Engineer: The target is a polymerase beta nucleotidyltransferase domain-containing protein from Bacteroidota.
Target: MKELRLDIKPRAHITRYVFGSAVYSDTPSDIDVAIIYDRQYVSVEDAIAYRRALVNEMRVLNSMMIDAILLSMEEEMEMAFLENAKYLAF
The binder is a nanobody, and this is the current lead.
Starting design: EVQLVESGGGLVQAGGSLRLSCAASGSTFNFFQSRWYRQAPGKQRELVASITDGGRTNYVDSVKGRFTISRDNAENTLYLQMNSLKPEDTAVYYCWDAYEDETAREYWGQGTQVTVSS

Modelled complex:
Amino acid sequence: MKELRLDIKPRAHITRYVFGSAVYSDTPSDIDVAIIYDRQYVSVEDAIAYRRALVNEMRVLNSMMIDAILLSMEEEMEMAFLENAKYLAF
Amino acid sequence: EVQLVESGGGLVQAGGSLRLSCAASGSTFNFFQSRWYRQAPGKQRELVASITDGGRTNYVDSVKGRFTISRDNAENTLYLQMNSLKPEDTAVYYCWDAYEDETAREYWGQGTQVTVSS
Repeated sequence: MKELRLDIKPRAHITRYVFGSAVYSDTPSDIDVAIIYDRQYVSVEDAIAYRRALVNEMRVLNSMMIDAILLSMEEEMEMAFLENAKYLAF
Repeated sequence: EVQLVESGGGLVQAGGSLRLSCAASGSTFNFFQSRWYRQAPGKQRELVASITDGGRTNYVDSVKGRFTISRDNAENTLYLQMNSLKPEDTAVYYCWDAYEDETAREYWGQGTQVTVSS
């Protein structure tokens, strides 16, 4: 697993996960991120702004392309996204 | 401002196929994610499929293997190829785009009806 810089500012009611080849490969081409927000406490607009800031910071810190999917908690449950992927919370 | 217009809906027999399109016009800078949602009569709108600007696709289990989301970024057009349609796929389908700009924004289409008869 490649050593990644993941010291990204947290936000209440938003969780973030790295998944995909960055979790299990020494030479990933990009970093896949899932950002899950609780729509009861975080508006979609605030979640989008958080995602933009996170992607920008991670790209600079790691010098890699970041592919980030944004989902509400309900949408993640519908897709069972994390259940079907190996992931690392940060 | 962005405007999203869906097309390609209609009536089809079970087992058939349809291809939905969603054309984005206006200030289409900094797209980062597109989605298809659907809403059946009397039910809440549900996520169907998602695609990121990096090309990563995700689907709900009920459509995996049958539906394919894709996007032509040069034409700012989102697609949903729907194969092996079932009566339970009957719904109004909405496209959704999200953009990175100075203010975070999402946009919704008006919806296109898909009706699958047995």

Analyst: Structures and binding effects alike are computed from models here, not measured, so take each one as a prediction.

Engineer: First round, counting residues straight along each chain: G54->N in CDR2 and D101->E in CDR3. G54 only grazes the target's D67, while D101 hydrogen-bonds to the target's R52 through its own backbone. Would the pair raise or lower binding?

Analyst: Neither; predicted binding stays about the same, so the lead stands. N54 now rests against D67, but E101 has only a faint touch on R52, and T52 and A104 each lose a contact. Probably the small gain and the small losses cancel.

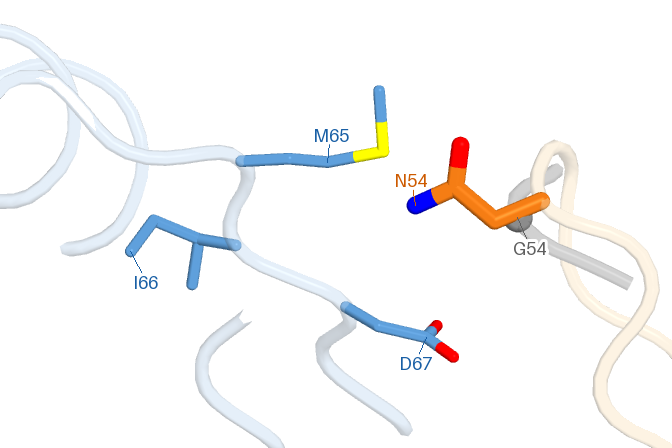
Close-up of G54->N near target residues M65, I66 and D67, with the old side chain gray, the new one orange and the target's residues blue. The close-ups each come from a single predicted structure, whose polar contacts are dashed; the description keeps to bonds found in a majority of the models.

Engineer: Same lead, next round: T52->Y in CDR2 with D101->V. T52 hydrogen-bonds to the target's D67 and sits against I69. Positive, negative or null?

Analyst: Null, by prediction, and the lead is unchanged. Y52 keeps I69 but gives up the D67 hydrogen bond. V101 still makes the R52 bond, which fits a contact made by the binder's backbone rather than by its side chain.

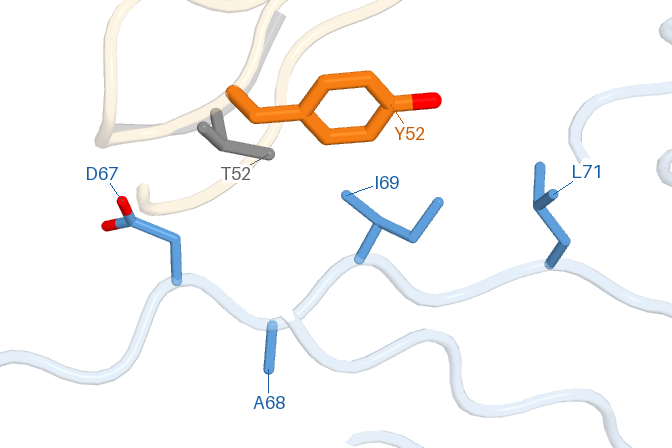
Close-up of T52->Y with target residues D67, A68, I69 and L71.

Engineer: Now T52->S together with E100->K in CDR3. E100 forms a salt bridge with the target's R51 and lies along R52. Does this compromise recognition?

Analyst: Yes, severely, according to the prediction, so the change is dropped. The model finds no dependable placement, which leaves no new contacts to read. A likely factor is charge: K100 would bring a positive group to two arginines. T52->S came along, so its share is unknown.

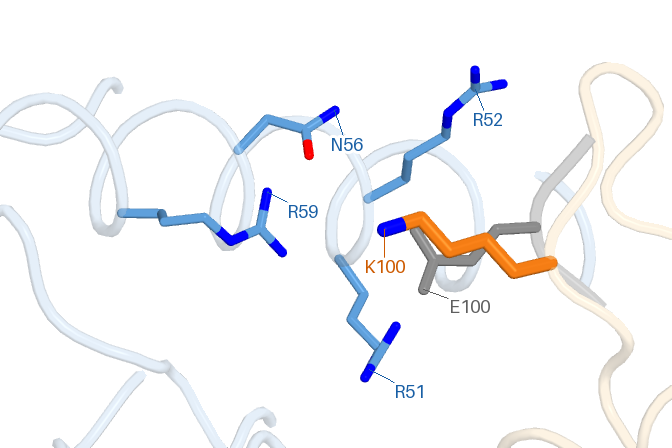
E100->K laid onto the earlier design's pose, with target residues R51, R52, N56 and R59.

Engineer: The next round pairs S50->R in CDR2 with D101->S. S50 lightly touches the target's I69 and M79. Tighter or looser?

Analyst: Much looser, as modelled, and the lead stays. Again the pose can't be trusted. I'd infer that a long, charged arginine suits a greasy spot poorly, though D101->S could have contributed.

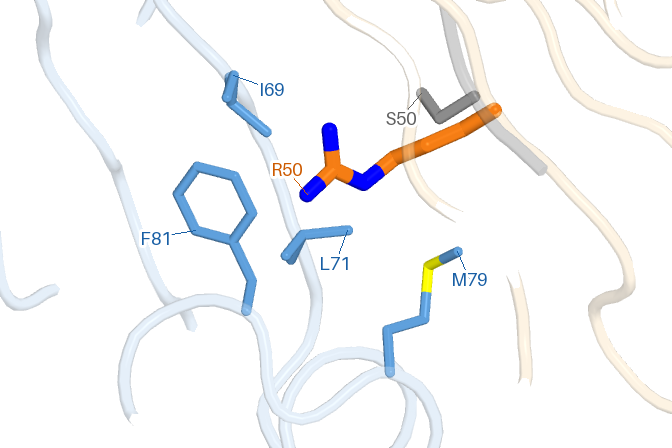
Close-up of S50->R with target residues I69, L71, M79 and F81.

Engineer: Then two tryptophans: F32->W in CDR1 and E106->W in CDR3. F32 sits on the target's I48 and R51. E106 rests on V44 but has a like charge, E45, nearby. Would binding rise or fall?

Analyst: It is predicted to fall a long way, so neither change is kept. No reliable interface comes out of the model. Both side chains become much bulkier, and crowding is a plausible cause, but the round can't say at which position.

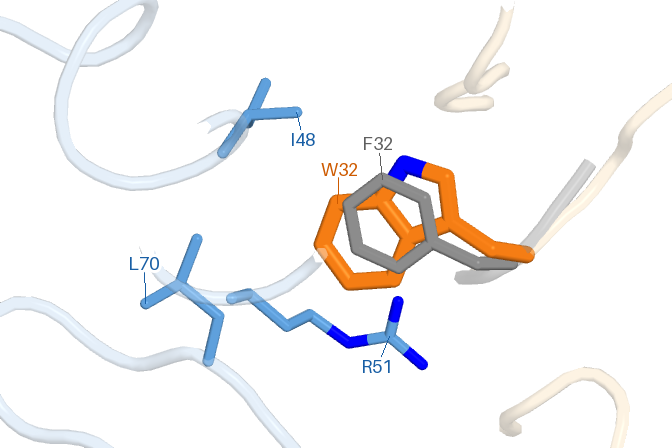
Close-up of F32->W with target residues I48, R51 and L70.

Engineer: Four changes to the same lead: G54->L, R56->Q, E100->D and R105->K. R56 in CDR2 has salt bridges to the target's D32 and D67 and also lies on F19. E100 holds R51, and R105 barely reaches I48. How do you rate the set?

Analyst: Positive: binding is predicted to improve, and all four changes carry forward into a new lead. L54 covers M65 and D67, while Q56 keeps only F19. D100 retains the R51 salt bridge and adds a backbone hydrogen bond to R52. K105 is as marginal as R105 was. The gain comes despite the lost CDR2 salt bridges, and the contacts don't show which change earns it.

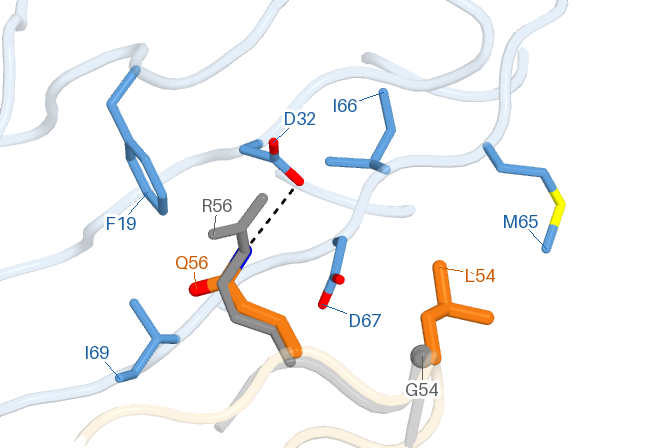
Close-up of R56->Q and G54->L with target residues F19, D32, M65, I66, D67 and I69.

Engineer: On that new lead: F32->Y, Q56->R, D101->E and A104->F. F32 now also reaches the target's L70, Q56 rests on F19, D101 grazes R52, and A104 in CDR3 sits on I48. Is recognition compromised?

Analyst: Yes, the prediction is plainly worse, and the lead stays put. R56 does regain its salt bridges to D32 and D67, and F104 spreads over I48, A49 and R52. But Q33 loses its hydrogen bond to the backbone of L70, and both Q33 and T52 come off I69. Perhaps the larger F104 shifts the loops, but that is only a guess.

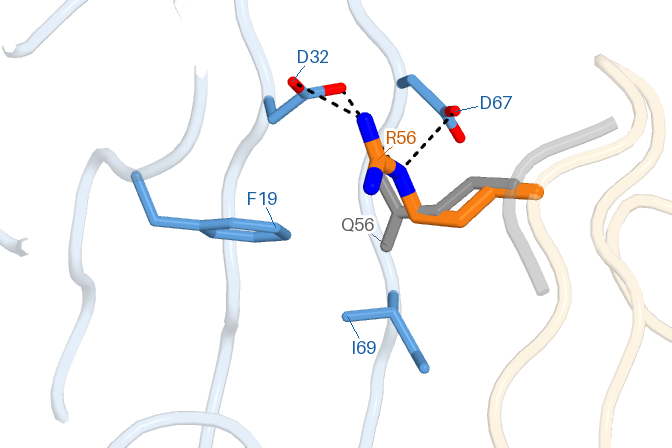
Close-up of Q56->R with target residues F19, D32, D67 and I69.

Engineer: Next, Q33->M in CDR1 and E102->L in CDR3. Q33's side chain hydrogen-bonds to the backbone of the target's L70 and lies on I69 and L70. E102 barely meets R52. Tighter or looser?

Analyst: Far looser, by prediction, so the lead is kept. The model offers no trustworthy pose. Methionine can't replace glutamine's hydrogen bond, which is a fair suspicion, though E102->L isn't ruled out.

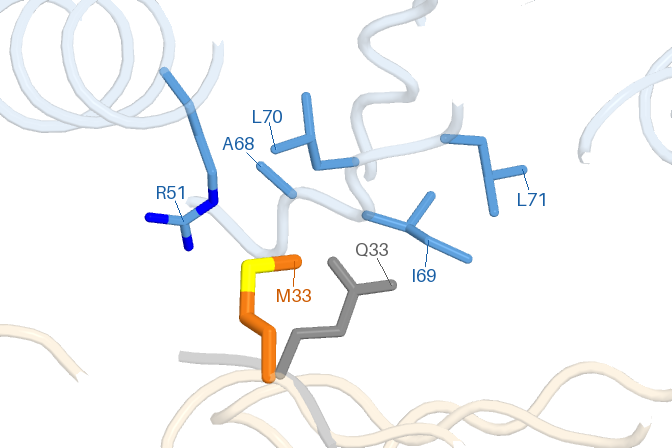
Q33->M laid onto the earlier design's pose, with target residues R51, A68, I69, L70 and L71.

Engineer: Another four: R35->K in CDR1, then Y99->W, E102->Q and A104->R in CDR3. R35 has a salt bridge with the target's E75 and a side-chain hydrogen bond to the backbone of L70. A104 sits on I48; Y99 and E102 have only slight contact. Up or down?

Analyst: Sharply down, the model predicts, and nothing is carried over. The binding pose is lost to confidence. One possible reason is R104, which would put positive charge close to the target's R52, but four changes at once leave the cause open.

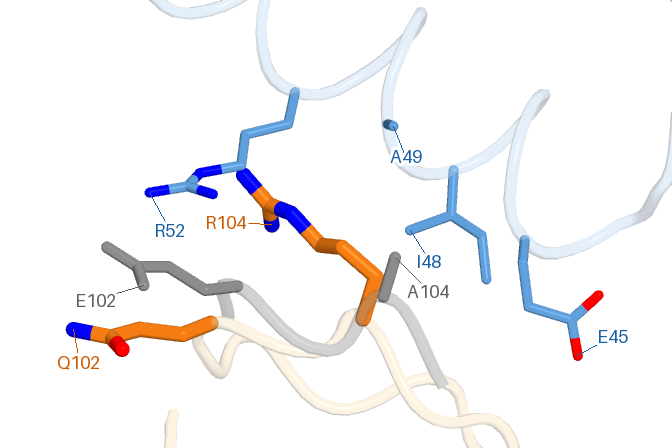
A104->R and E102->Q laid onto the earlier design's pose, with target residues E45, I48, A49 and R52.

Engineer: Now N58->H and Y59->L in CDR2, with D101->E and E102->Q. N58 lies against the target's I69, M79 and F81, and Y59 just touches M79. What rating?

Analyst: Null; predicted binding is about level, so the lead doesn't change. H58 covers the same three residues, and L59 and Q102 touch as lightly as before. E101 picks up a backbone hydrogen bond to R52. With the contacts so well preserved, a flat result makes sense.

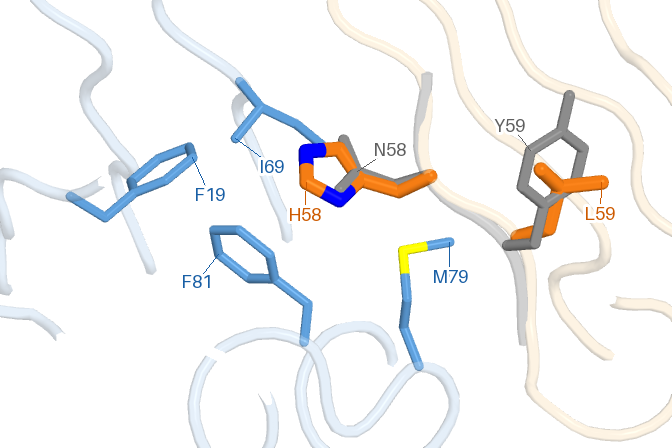
Close-up of N58->H and Y59->L with target residues F19, I69, M79 and F81.

Engineer: F32->H and T52->I next. F32 covers the target's I48, R51 and L70; T52 has its hydrogen bond to D67 and its contact with I69. Does recognition suffer?

Analyst: Yes, heavily, in the prediction, and the lead remains. No firm pose emerges. Histidine is more polar than phenylalanine, and isoleucine can't hydrogen-bond to D67, so either change could plausibly hurt.

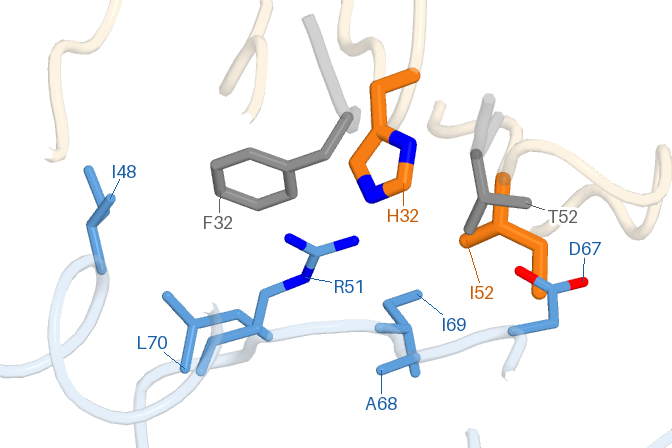
Close-up of T52->I and F32->H with target residues I48, R51, D67, A68, I69 and L70.

Engineer: This round has F32->G, R35->Y, T52->M and E102->Q, so three residues with real contacts change together. Tighter or looser?

Analyst: Much looser, as predicted, and the lead holds. The binder lands somewhere else on the target: Y35 meets P10 and F90, M52 meets A89, and G32 and Q102 hold nothing steadily. Removing the F32 ring and the R35 charge together probably strips out much of what held the original site.

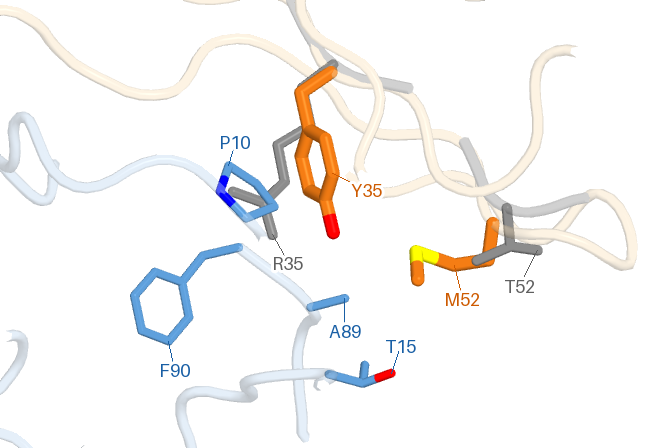
R35->Y and T52->M, with the old binder laid onto the new pose, and target residues P10, T15, A89 and F90.

Engineer: Back on the lead: F32->D, D53->S, N58->D and D100->E. D53 in CDR2 sits near the target's D67, a like charge, and D100 holds R51 and R52. Would this raise or lower binding?

Analyst: Lower it greatly, by prediction, so all four are dropped. The model gives no pose worth reading. Acids at 32 and 58 would face largely greasy surroundings, a likely problem; easing the D53 repulsion evidently isn't enough to rescue the set.

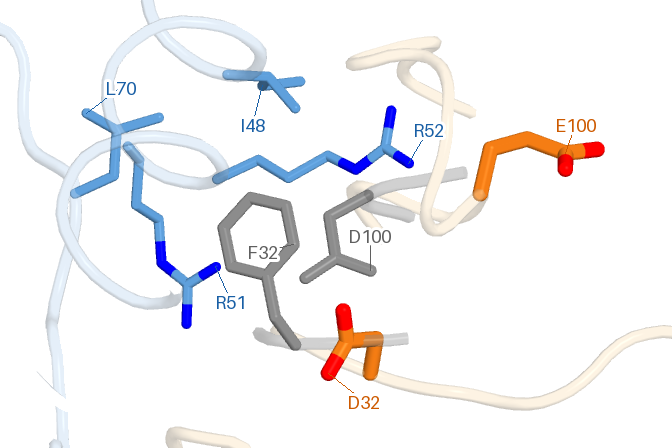
F32->D and D100->E laid onto the earlier design's pose, with target residues I48, R51, R52 and L70.

Engineer: Two CDR2 changes: S50->A and N58->Y. S50 lightly touches the target's I69 and M79, and N58 lies on I69, M79 and F81. Positive, negative or null?

Analyst: Positive, with better predicted binding, and both changes go into a new lead. Y58 keeps its three partners and adds F19, while A50 touches what S50 did. The broad aromatic ring probably suits this greasy patch. Meanwhile F32 keeps only R51, and Q33 now bonds to the backbone of A68 instead of L70.

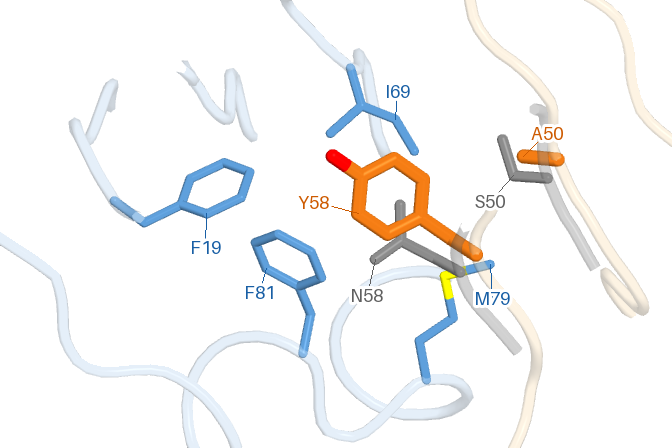
Close-up of N58->Y and S50->A with target residues F19, I69, M79 and F81.

Engineer: From this lead: Y58->N, Y59->R, D101->E and A104->S. Y58 spans the target's F19, I69, M79 and F81, and A104 sits on I48 and A49. Is recognition compromised?

Analyst: Yes, badly, the prediction says, and the lead is retained. N58 keeps only M79 and F81, and S104 swaps A49 for E45. F32 does recover I48 and L70, and Q33 returns to the backbone of L70. Losing the ring at 58 probably matters, but the contacts alone don't account for so large a drop.

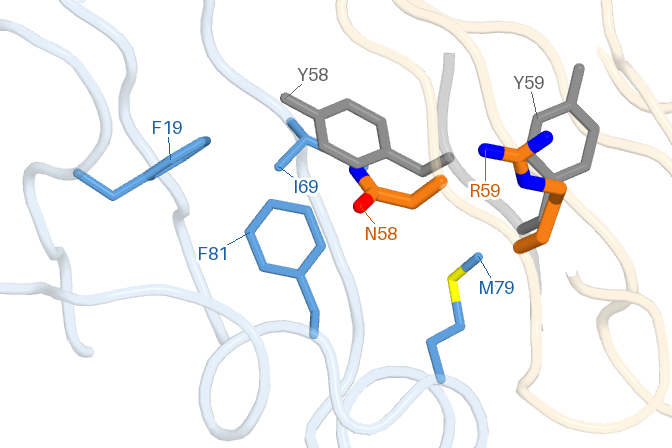
Close-up of Y58->N and Y59->R with target residues F19, I69, M79 and F81.

Engineer: Next: F31->P in CDR1, L54->G and Q56->R in CDR2, and K105->R in CDR3. L54 covers the target's M65 and D67, Q56 and K105 have only marginal contact, and F31 has none that lasts. Tighter or looser?

Analyst: Tighter, by prediction, so all four changes are adopted. R56 forms salt bridges with D30, D32 and D67, a natural match of opposite charges. G54 merely grazes D67, and P31 still touches nothing steadily. F32 is back on I48 and L70, and Q33 on the backbone of L70. R56 is the likeliest contributor, but no variant isolates it.

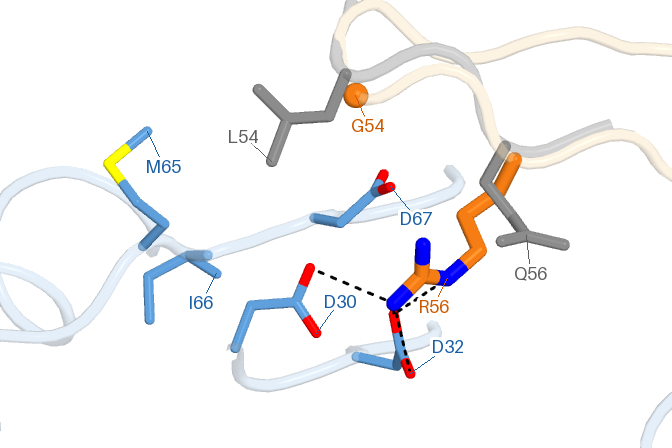
Close-up of Q56->R and L54->G with target residues D30, D32, M65, I66 and D67.

Engineer: Where does that leave the design?

Analyst: That last lead is the best of the run.
Final design: EVQLVESGGGLVQAGGSLRLSCAASGSTFNPFQSRWYRQAPGKQRELVAAITDGGRTYYVDSVKGRFTISRDNAENTLYLQMNSLKPEDTAVYYCWDAYDDETAREYWGQGTQVTVSS
It is predicted to bind far better than the starting design, with a confidently modelled interface.

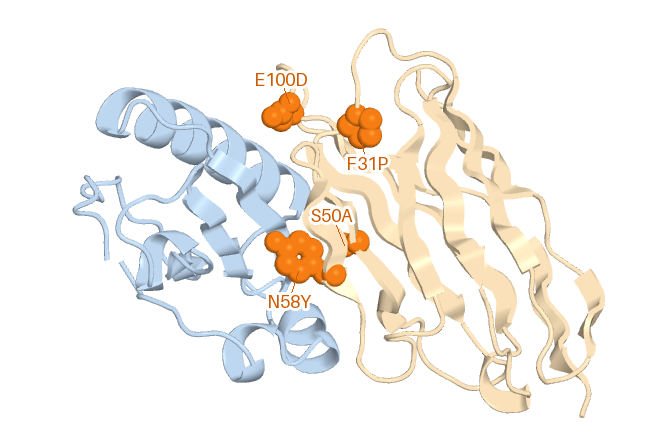
The whole final complex, with the target pale blue, the binder pale orange and the side chains that differ from the start as orange spheres.

Engineer: So what does this target want from a binder?

Analyst: The predictions favor matching three kinds of surface. At the target's acids D30, D32 and D67, they favor arginine at 56, with a caveat: glutamine there was part of one improvement, and restoring arginine beside L54 was part of a loss. At the greasy patch of F19, I69, M79 and F81, they favor a broad aromatic, tyrosine, at 58, with a small residue at 50. At the target's R51 and R52, they favor an acid at 100; lysine appeared only in a heavy loss.

In CDR1, keep F32 on I48, R51 and L70, Q33 on the backbone of L70, and R35 on E75. Every replacement tried at those three came in a losing round, though always with other changes. A104 is similar: larger or more polar side chains there appeared only in losses, so small and nonpolar looks safest. T52 is less strict, since tyrosine was tolerated, while serine, isoleucine and methionine appeared only in losing sets. Position 101 is looser still, with glutamate and valine both passing in neutral rounds.

Above all, avoid positive charge near R51 and R52, and avoid acids or long charged chains against the greasy patch. These are inferences from bundled changes, and whether any of these designs really binds remains unknown.